# Nanobody mutations at the interface with RsfS

The target was ribosomal silencing factor RsfS.

Target sequence: MSDAEKLKDAAVAALEDYKAEDIRVLDVRDLTDVTDYMIVSNGTSSLHTRAVARNMVDDLKKLGHRPLNEEGDGESNDWVLVDYGDVIVHVMMKEARDFYDLEKFWGEDMQQLVKAARESQ

Starting nanobody, numbered sequentially along the chain: EVQLLESGGGLVQPGGSLRLSCAASGRTSGIISMAWFRQAPGKERELVSEINRGGSTRYADSVKGRFTISRDNSKNTLYLQMNSLKPEDTAVYYCNAFAIENPLLYHYWGQGTLVTVSS

The predicted pose of the binder on its target:
């Protein structure tokens, strides 16, 4: 199991422990070289969303994983991004998750773009 | 980095219409939504309307049925059609682009265009 896979599994376990909802893992290794995995989940309130992200960071620190960056949306309190390099974790309010639809962007749309680029070689 | 340039603001009578435009340039591939915000004197900046990458839209309750957000991807231009304007719509209107520039989240802002609804 790669270091990225171990980190991904640890992040998912922490998100589950702190009751993040509908945790989805996107394997993006064939789509981009920026990261290996993106994890998308939602909290039940703005307070819960931030608490899940904070508690995950604290737990993963005990395992020796420190984030490269932690970011909020800046304009709302409804989206927290935690960047570990090989894994990027998004914890969002449900409404933001549904509207921005990162799963479609990094799933279907990116796969179509990569496929088109390879076919035009 | 994204640059945004608004136009189309001005003075209009109540009941009138205006169309705002926002031209986007620079590194636009990471944009996941574009939006119009407004700020009236003495008030906080508020979301007016937003359009996501897939074309889905949302609106503040105060403008539903009167304002329409749209974009032309071939021109990288965002529009706001404002109909049935009211004095309460008077504000500086800001174009916003929300982008993922891996791995970070960025809001990019235009400088704003003034809309005044007054007789």
């Amino acid at each position: 199991m790669s270091d990225a896979e171990k980190l991904k599994d640890a992040a998912v376990a922490a998100l589950e422990d702190y009751k993040a909802e509908d945790i989805r893992v996107l394997d993006v290794r064939d789509l981009t070289d920026v990261t290996d995995y993106m994890i998308v989940s939602n909290g039940t309130s703005s307070l819960h969303t931030r608490a899940v992200a904070r508690n995950m960071v604290d737990d993963l620190k005990k395992l020796g994983h420190r984030p490269l960056n932690e970011e909020g949306d800046g304009e709302s309190n409804d989206w927290v991004l935690v960047d570990y390099g090989d894994v990027i974790v998004h914890v969002m309010m449900k409404e933001a998750r549904d509207f921005y639809d990162l799963e479609k962007f990094w799933g279907e749309d990116m796969q179509q773009l990569v496929k088109a680029a390879r076919e035009s070689q | 980095e994204v640059q945004l340039l608004e136009s189309g603001g001005g003075l209009v009578q109540p009941g009138g219409s205006l169309r705002l435009s926002c031209a986007a340039s620079g590194r636009t591939s990471g944009i996941i939504s574009m939006a119009w915000f407004r700020q009236a004197p003495g008030k906080e900046r508020e979301l007016v309307s937003e359009i996501n990458r897939g074309g889905s839209t949302r609106y503040a309750d105060s403008v539903k049925g009167r304002f329409t957000i749209s974009r032309d991807n071939s021109k990288n231009t965002l529009y706001l059609q404002m109909n049935s304007l009211k004095p309460e719509d008077t504000a500086v209107y800001y174009c916003n682009a929300f982008a993922i520039e891996n791995p970070l989240l960025y809001h990019y802002w235009g400088q704003g265009t003034l809309v005044t609804v007054s007789s």

Every structure and outcome described here was computed, and none was measured.

## Binder residues around target Phe99 and Tyr100

The first variant carried isoleucine in place of both Asn52 and Leu105, and tyrosine in place of Phe98. It was predicted to bind far worse than its parent sequence, the starting nanobody. Asn52 had hydrogen-bonded to the backbone of target Phe99, which an isoleucine side chain cannot do, while Phe98 and Leu105 had lain against target Trp79. The variant could not be placed reliably, so its own contacts were unknown.

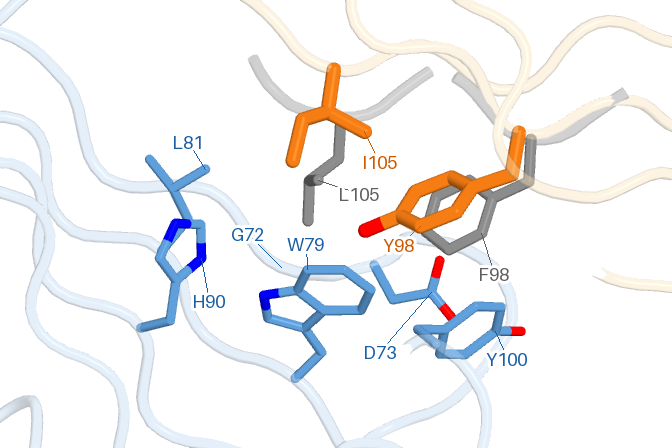
Isoleucine in place of Leu105 and tyrosine in place of Phe98, overlaid on the parent pose near target Trp79, with old side chains gray, new ones orange and target residues blue. Here and below, any dashes link polar atoms that lie close in one sampled model; some don't hold up in repeat predictions, and the text doesn't count them.

With isoleucine in place of both Glu50 and Asn52, predicted affinity fell steeply. Glu50 had hydrogen-bonded to target Tyr100, so two polar contacts were probably forfeited together. No dependable pose emerged.

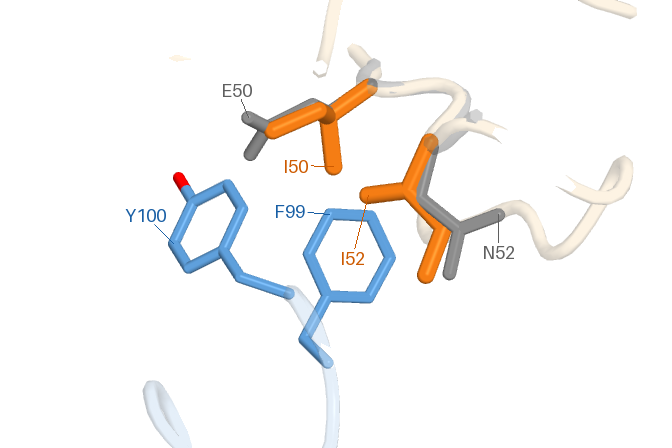
Isoleucine in place of Glu50 and Asn52, overlaid on the parent pose beside target Phe99 and Tyr100.

Leucine in place of Ser33, with serine in place of Pro103, gave a large predicted loss. Ser33 had sat against target Tyr100, and Pro103 against target Asp83 and Ile88. Crowding or a looser CDR3 could have been responsible, but the pose was too uncertain to say.

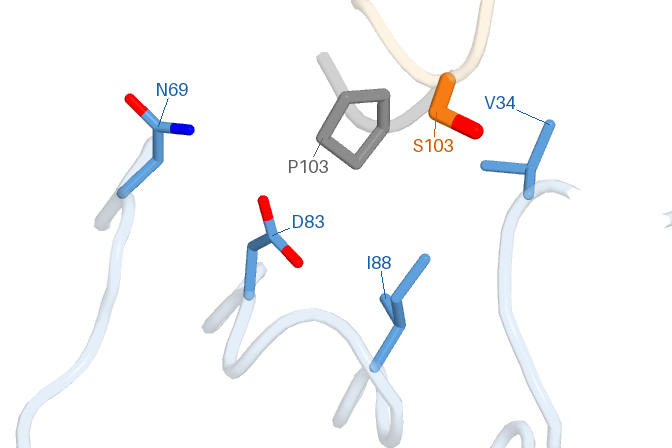
Serine in place of Pro103, overlaid on the parent pose near target Asp83 and Ile88.

Tryptophan in place of Ser33 and leucine in place of Thr57 were predicted to bind far worse. Thr57 had only grazed target Phe99, making the bulky indole beside target Tyr100 the likelier cause, although no reliable complex confirmed this.

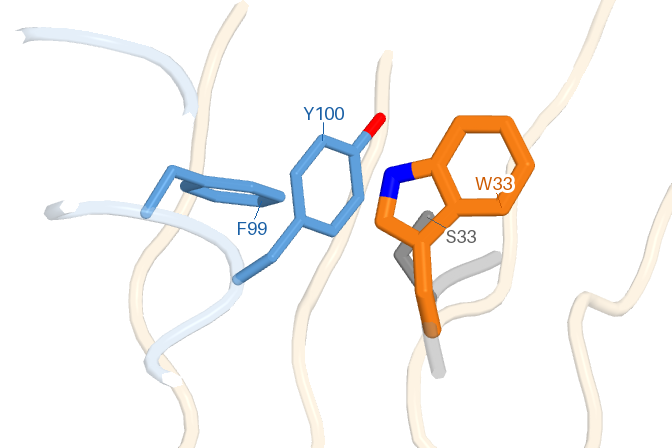
Tryptophan in place of Ser33, with target Phe99 and Tyr100.

The next variant combined tyrosine in place of Glu50, tryptophan in place of Arg58 and asparagine in place of His107. Predicted affinity fell. Glu50 and Arg58 had both hydrogen-bonded to target Tyr100, and His107 to target Asp73. The nanobody now sat differently, with Tyr50 against target Leu113 and Ala117, and Trp58 hydrogen-bonded to target Glu119. These contacts apparently did not repay the loss of the original polar network.

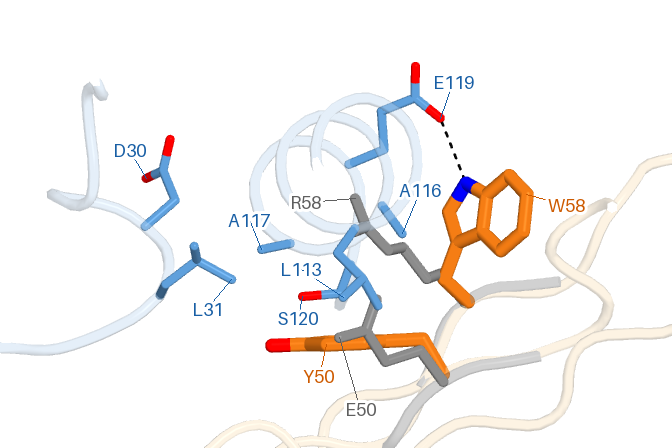
Tyrosine in place of Glu50 and tryptophan in place of Arg58 near target Leu113, Ala116 and Glu119, with the parent overlaid on the new pose.

A large predicted loss followed from glycine in place of Ser33, asparagine in place of Ser56 and aspartate in place of Arg58. The long arginine had rested on target Phe99 while bonding to target Tyr100, a reach that aspartate probably lacked. The variant had no credible placement.

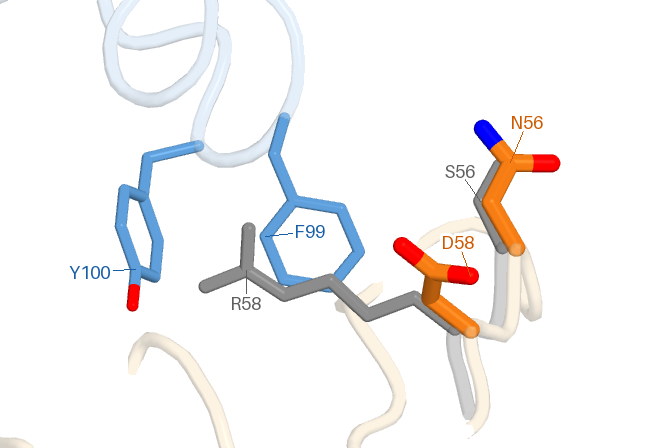
Aspartate in place of Arg58 and asparagine in place of Ser56, overlaid on the parent pose by target Phe99 and Tyr100.

Tyrosine in place of both Ile32 and Asn52, with leucine in place of Ile100, sharply lowered predicted affinity. Ile32 had fitted against target Trp79 and Tyr100, whereas binder Ile100 had made only glancing contact. Two added rings may have been too much bulk, though the pose was unresolved.

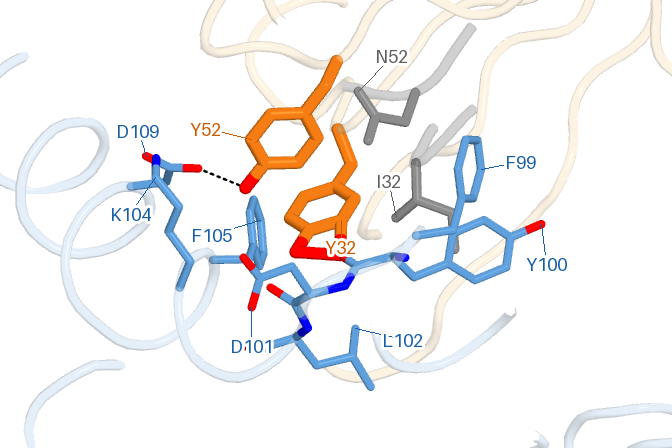
Tyrosine in place of Ile32 and Asn52, with target Phe99, Tyr100 and Phe105.

## CDR3 and the target strands

Phenylalanine in place of Ser33, paired with methionine in place of Leu104, was predicted to bind much worse. Leu104 had lain against target Asn69 and Glu71. Methionine is a fairly mild replacement, which suggested that the ring at position 33 mattered more, but there was no trustworthy pose to check.

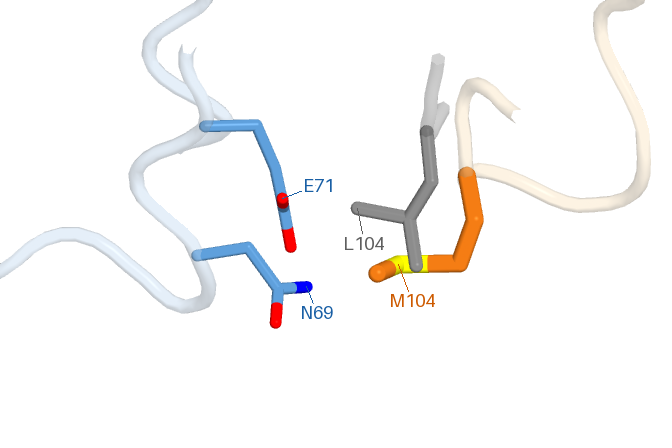
Methionine in place of Leu104, overlaid on the parent pose at target Asn69 and Glu71.

With arginine in place of Ser56, glutamine in place of Arg58 and tyrosine in place of Phe98, predicted affinity dropped a long way. No clear binding mode remained. An arginine two positions away seemingly could not take over the contacts of Arg58 with target Phe99 and Tyr100.

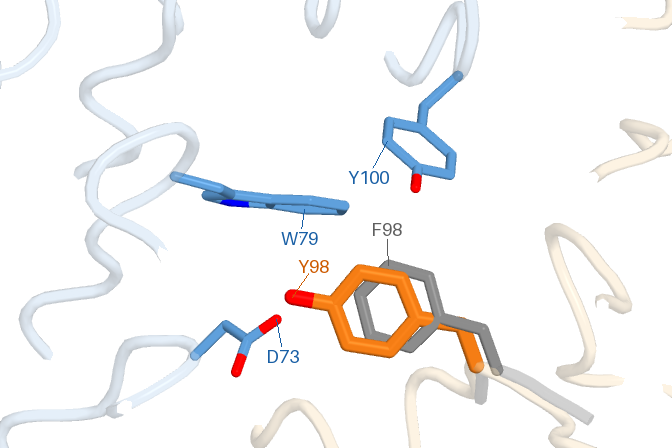
Tyrosine in place of Phe98, with target Asp73, Trp79 and Tyr100.

Leucine in place of Ser56, with tyrosine in place of both Phe98 and Leu105, gave a predicted gain, and this variant became the parent sequence. Leu56 settled against target Phe99, which serine had hardly reached. Tyr105 kept the contacts with target Trp79 and Leu81, added target His90 and hydrogen-bonded to target Trp106, so its ring and hydroxyl both seemed useful. Tyr98 stayed against target Trp79 and Tyr100. The contacts of binder Arg45, His107 and Trp109 with target Glu75 disappeared, including a salt bridge. No single mutation could be credited, but Tyr98 was evidently tolerable despite its two earlier appearances in losses.

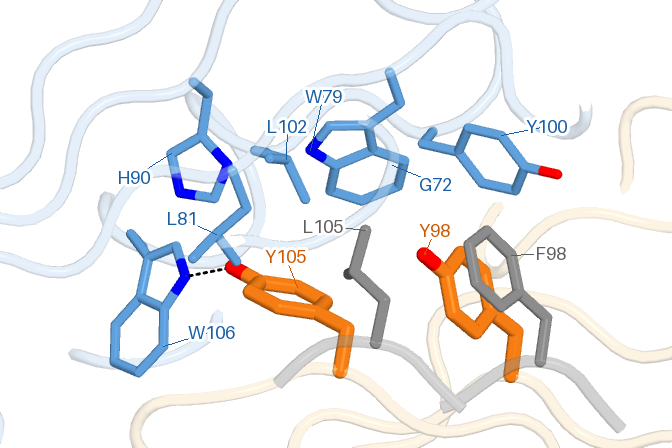
Tyrosine in place of Leu105 and Phe98, with target Trp79, Leu81, His90, Tyr100 and Trp106.

On this new parent sequence, threonine in place of Arg58, serine in place of Tyr98 and phenylalanine in place of Leu104 produced a large predicted loss. Shortening residues 58 and 98 probably stripped away packing around target Tyr100, although the variant could not be positioned with confidence.

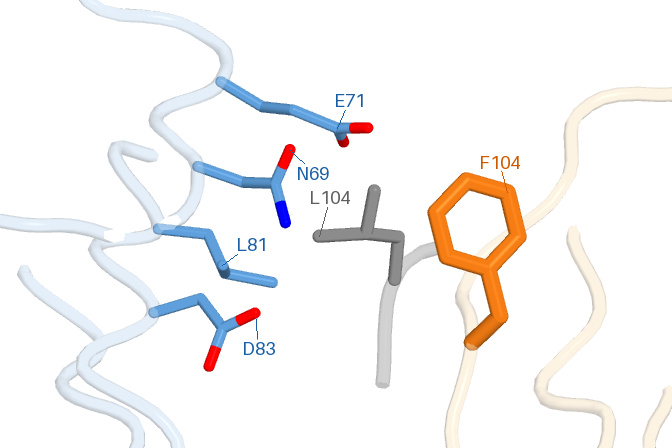
Phenylalanine in place of Leu104, overlaid on the parent pose near target Asn69, Glu71 and Leu81.

A variant with threonine in place of Ser33 and glycine in place of Leu104 was predicted to bind far worse. Thr33 still met target Tyr100 and also reached target Phe99. Gly104, however, held no consistent contact, and neighbouring Pro103 came away from target Asp83. This pointed to the missing leucine as a support for the loop.

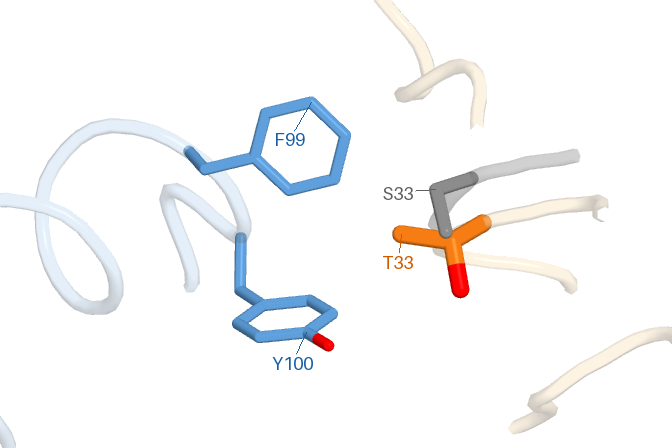
Threonine in place of Ser33, with target Phe99 and Tyr100.

Predicted affinity fell heavily with isoleucine in place of Arg53 and threonine in place of Leu104. Ile53 stayed against target Phe105 but gave up the salt bridge to target Asp109. Thr104 exchanged packing against target Asn69 and Glu71 for a hydrogen bond to the latter, which apparently did not compensate.

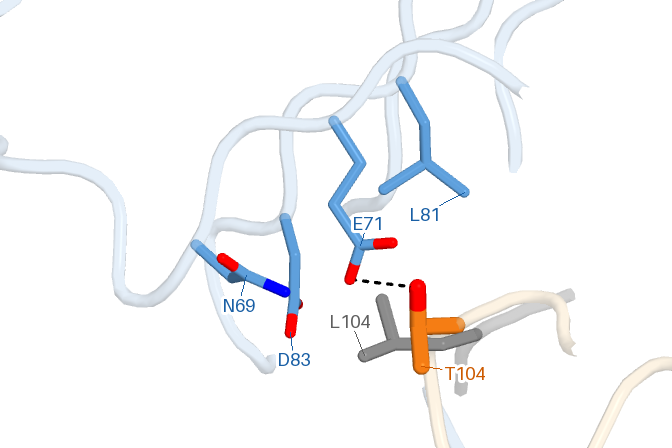
Threonine in place of Leu104, with target Asn69, Glu71 and Leu81.

## CDR1 and the target helices

Threonine in place of Ser29 and aspartate in place of Ser33 brought a large predicted loss. Ser29 had only brushed target Phe105 and Leu113, so a charge pressed against target Tyr100 seemed the more plausible cause. The complex was too uncertain to inspect.

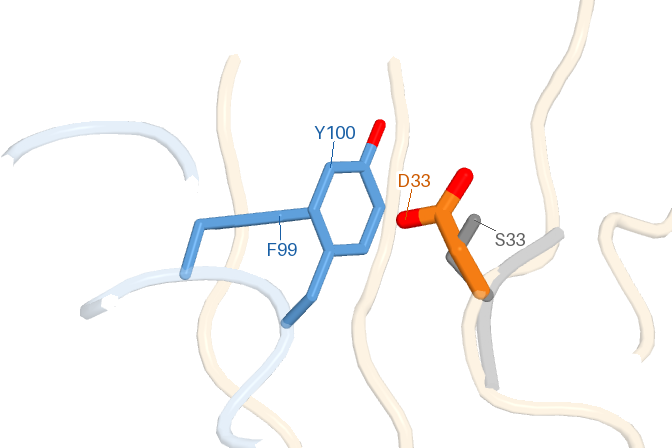
Aspartate in place of Ser33, with target Phe99 and Tyr100.

Histidine in place of Ser29, aspartate in place of Ile32 and arginine in place of Asn52 were together predicted to bind much worse. In the parent sequence, Ile32 touched target Trp79, Tyr100 and Phe105, an aromatic cluster where burying a carboxylate should be costly. Arginine may also have been too long for position 52. No convincing pose was found.

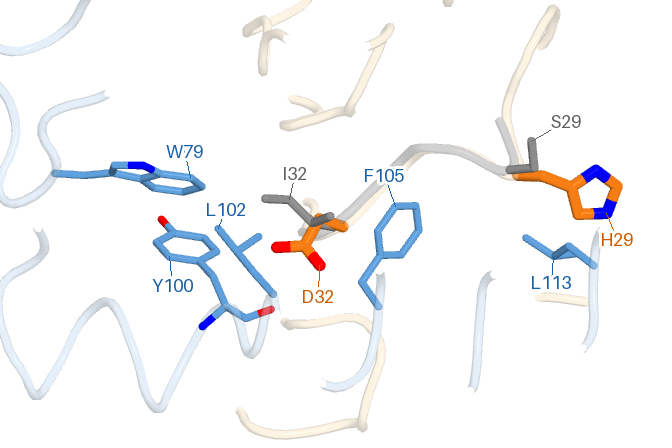
Aspartate in place of Ile32 and histidine in place of Ser29, overlaid on the parent pose near target Trp79, Tyr100, Phe105 and Leu113.

With threonine in place of Ser33 and aspartate in place of Arg58, predicted affinity fell sharply. Thr33 had earlier been compatible with a defined pose, and this variant had none, which cast suspicion on removing the arginine from target Phe99 and Tyr100.

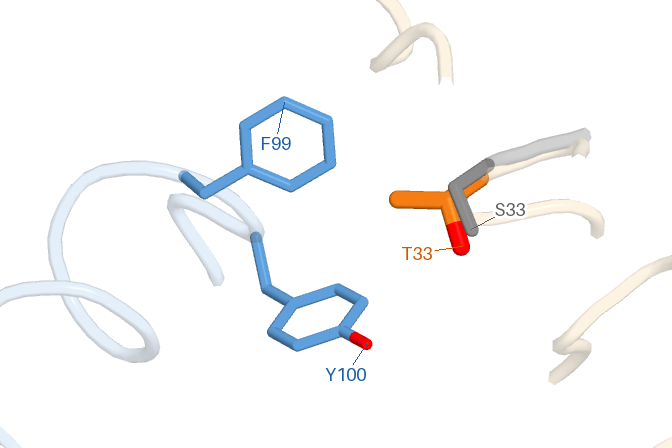
Threonine in place of Ser33, beside target Phe99 and Tyr100.

Tryptophan in place of Gly30 and glycine in place of Asn102 gave a large predicted gain, and both mutations entered the parent sequence. Gly30 had scarcely reached target Phe105, whereas Trp30 lay against target Phe105, Trp106 and Met110. Gly102 largely let go of target Val34. Covering the hydrophobic helical patch with an indole was the natural explanation, although extra freedom in CDR3 could have contributed.

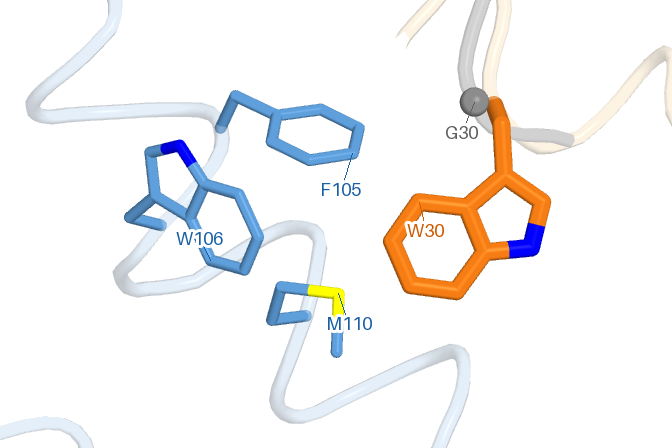
Tryptophan in place of Gly30, with target Phe105, Trp106 and Met110.

## Target Asp73 and Phe99

Glycine in place of Asn52, proline in place of Leu56 and arginine in place of Tyr98 left predicted affinity about unchanged, so the parent sequence was kept. Gly52 lost the hydrogen bond to the backbone of target Phe99, while Pro56 still rested on that residue. Arg98 kept contact with target Trp79, left target Tyr100 and formed a salt bridge with target Asp73. That pairing may have offset the losses; either way, Asn52 was dispensable in this setting.

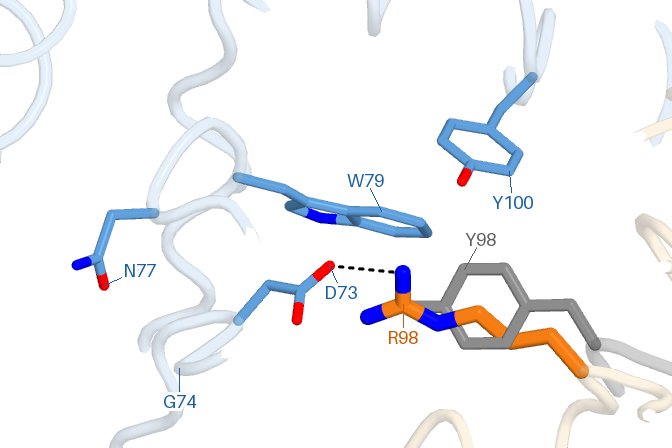
Arginine in place of Tyr98, with target Asp73, Trp79 and Tyr100.

## The whole interface

The best design carried Trp30, Leu56, Tyr98, Gly102 and Tyr105. It was predicted to bind far better than the starting nanobody, with a confidently modelled interface.

Final sequence: EVQLLESGGGLVQPGGSLRLSCAASGRTSWIISMAWFRQAPGKERELVSEINRGGLTRYADSVKGRFTISRDNSKNTLYLQMNSLKPEDTAVYYCNAYAIEGPLYYHYWGQGTLVTVSS

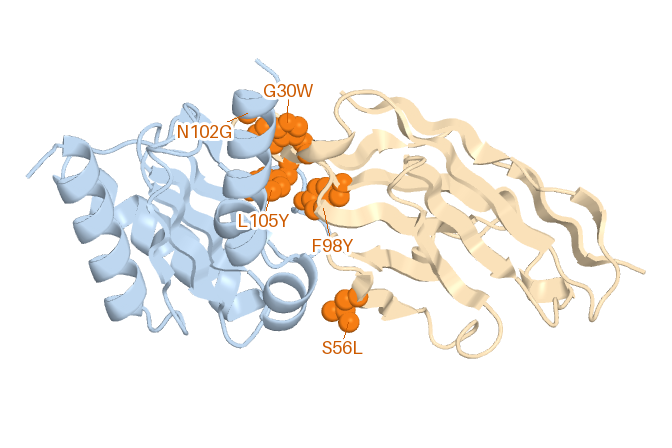
The final complex, with the target pale blue, the binder pale orange and side chains that differ from the start as orange spheres.

The predictions favored a binder that covered the target's aromatic residues. That meant a large aromatic at binder position 30 for target Phe105, Trp106 and Met110, isoleucine at 32 against target Trp79 and Tyr100, and a nonpolar residue at 56 on target Phe99. Over the target strands, they favored leucine at 104 and tyrosine at 105, while position 98 accepted an aromatic ring or, in one combination, arginine.

They also favored keeping the polar contacts around this packing: binder Glu50 and Arg58 to target Tyr100, and binder Arg53 to target Asp109. The changes to avoid were bulkier residues at 52 and replacements of Ile32, Ser33, Arg58 or Leu104. Every variant with such a mutation was predicted to bind worse, although none of these mutations was tried alone.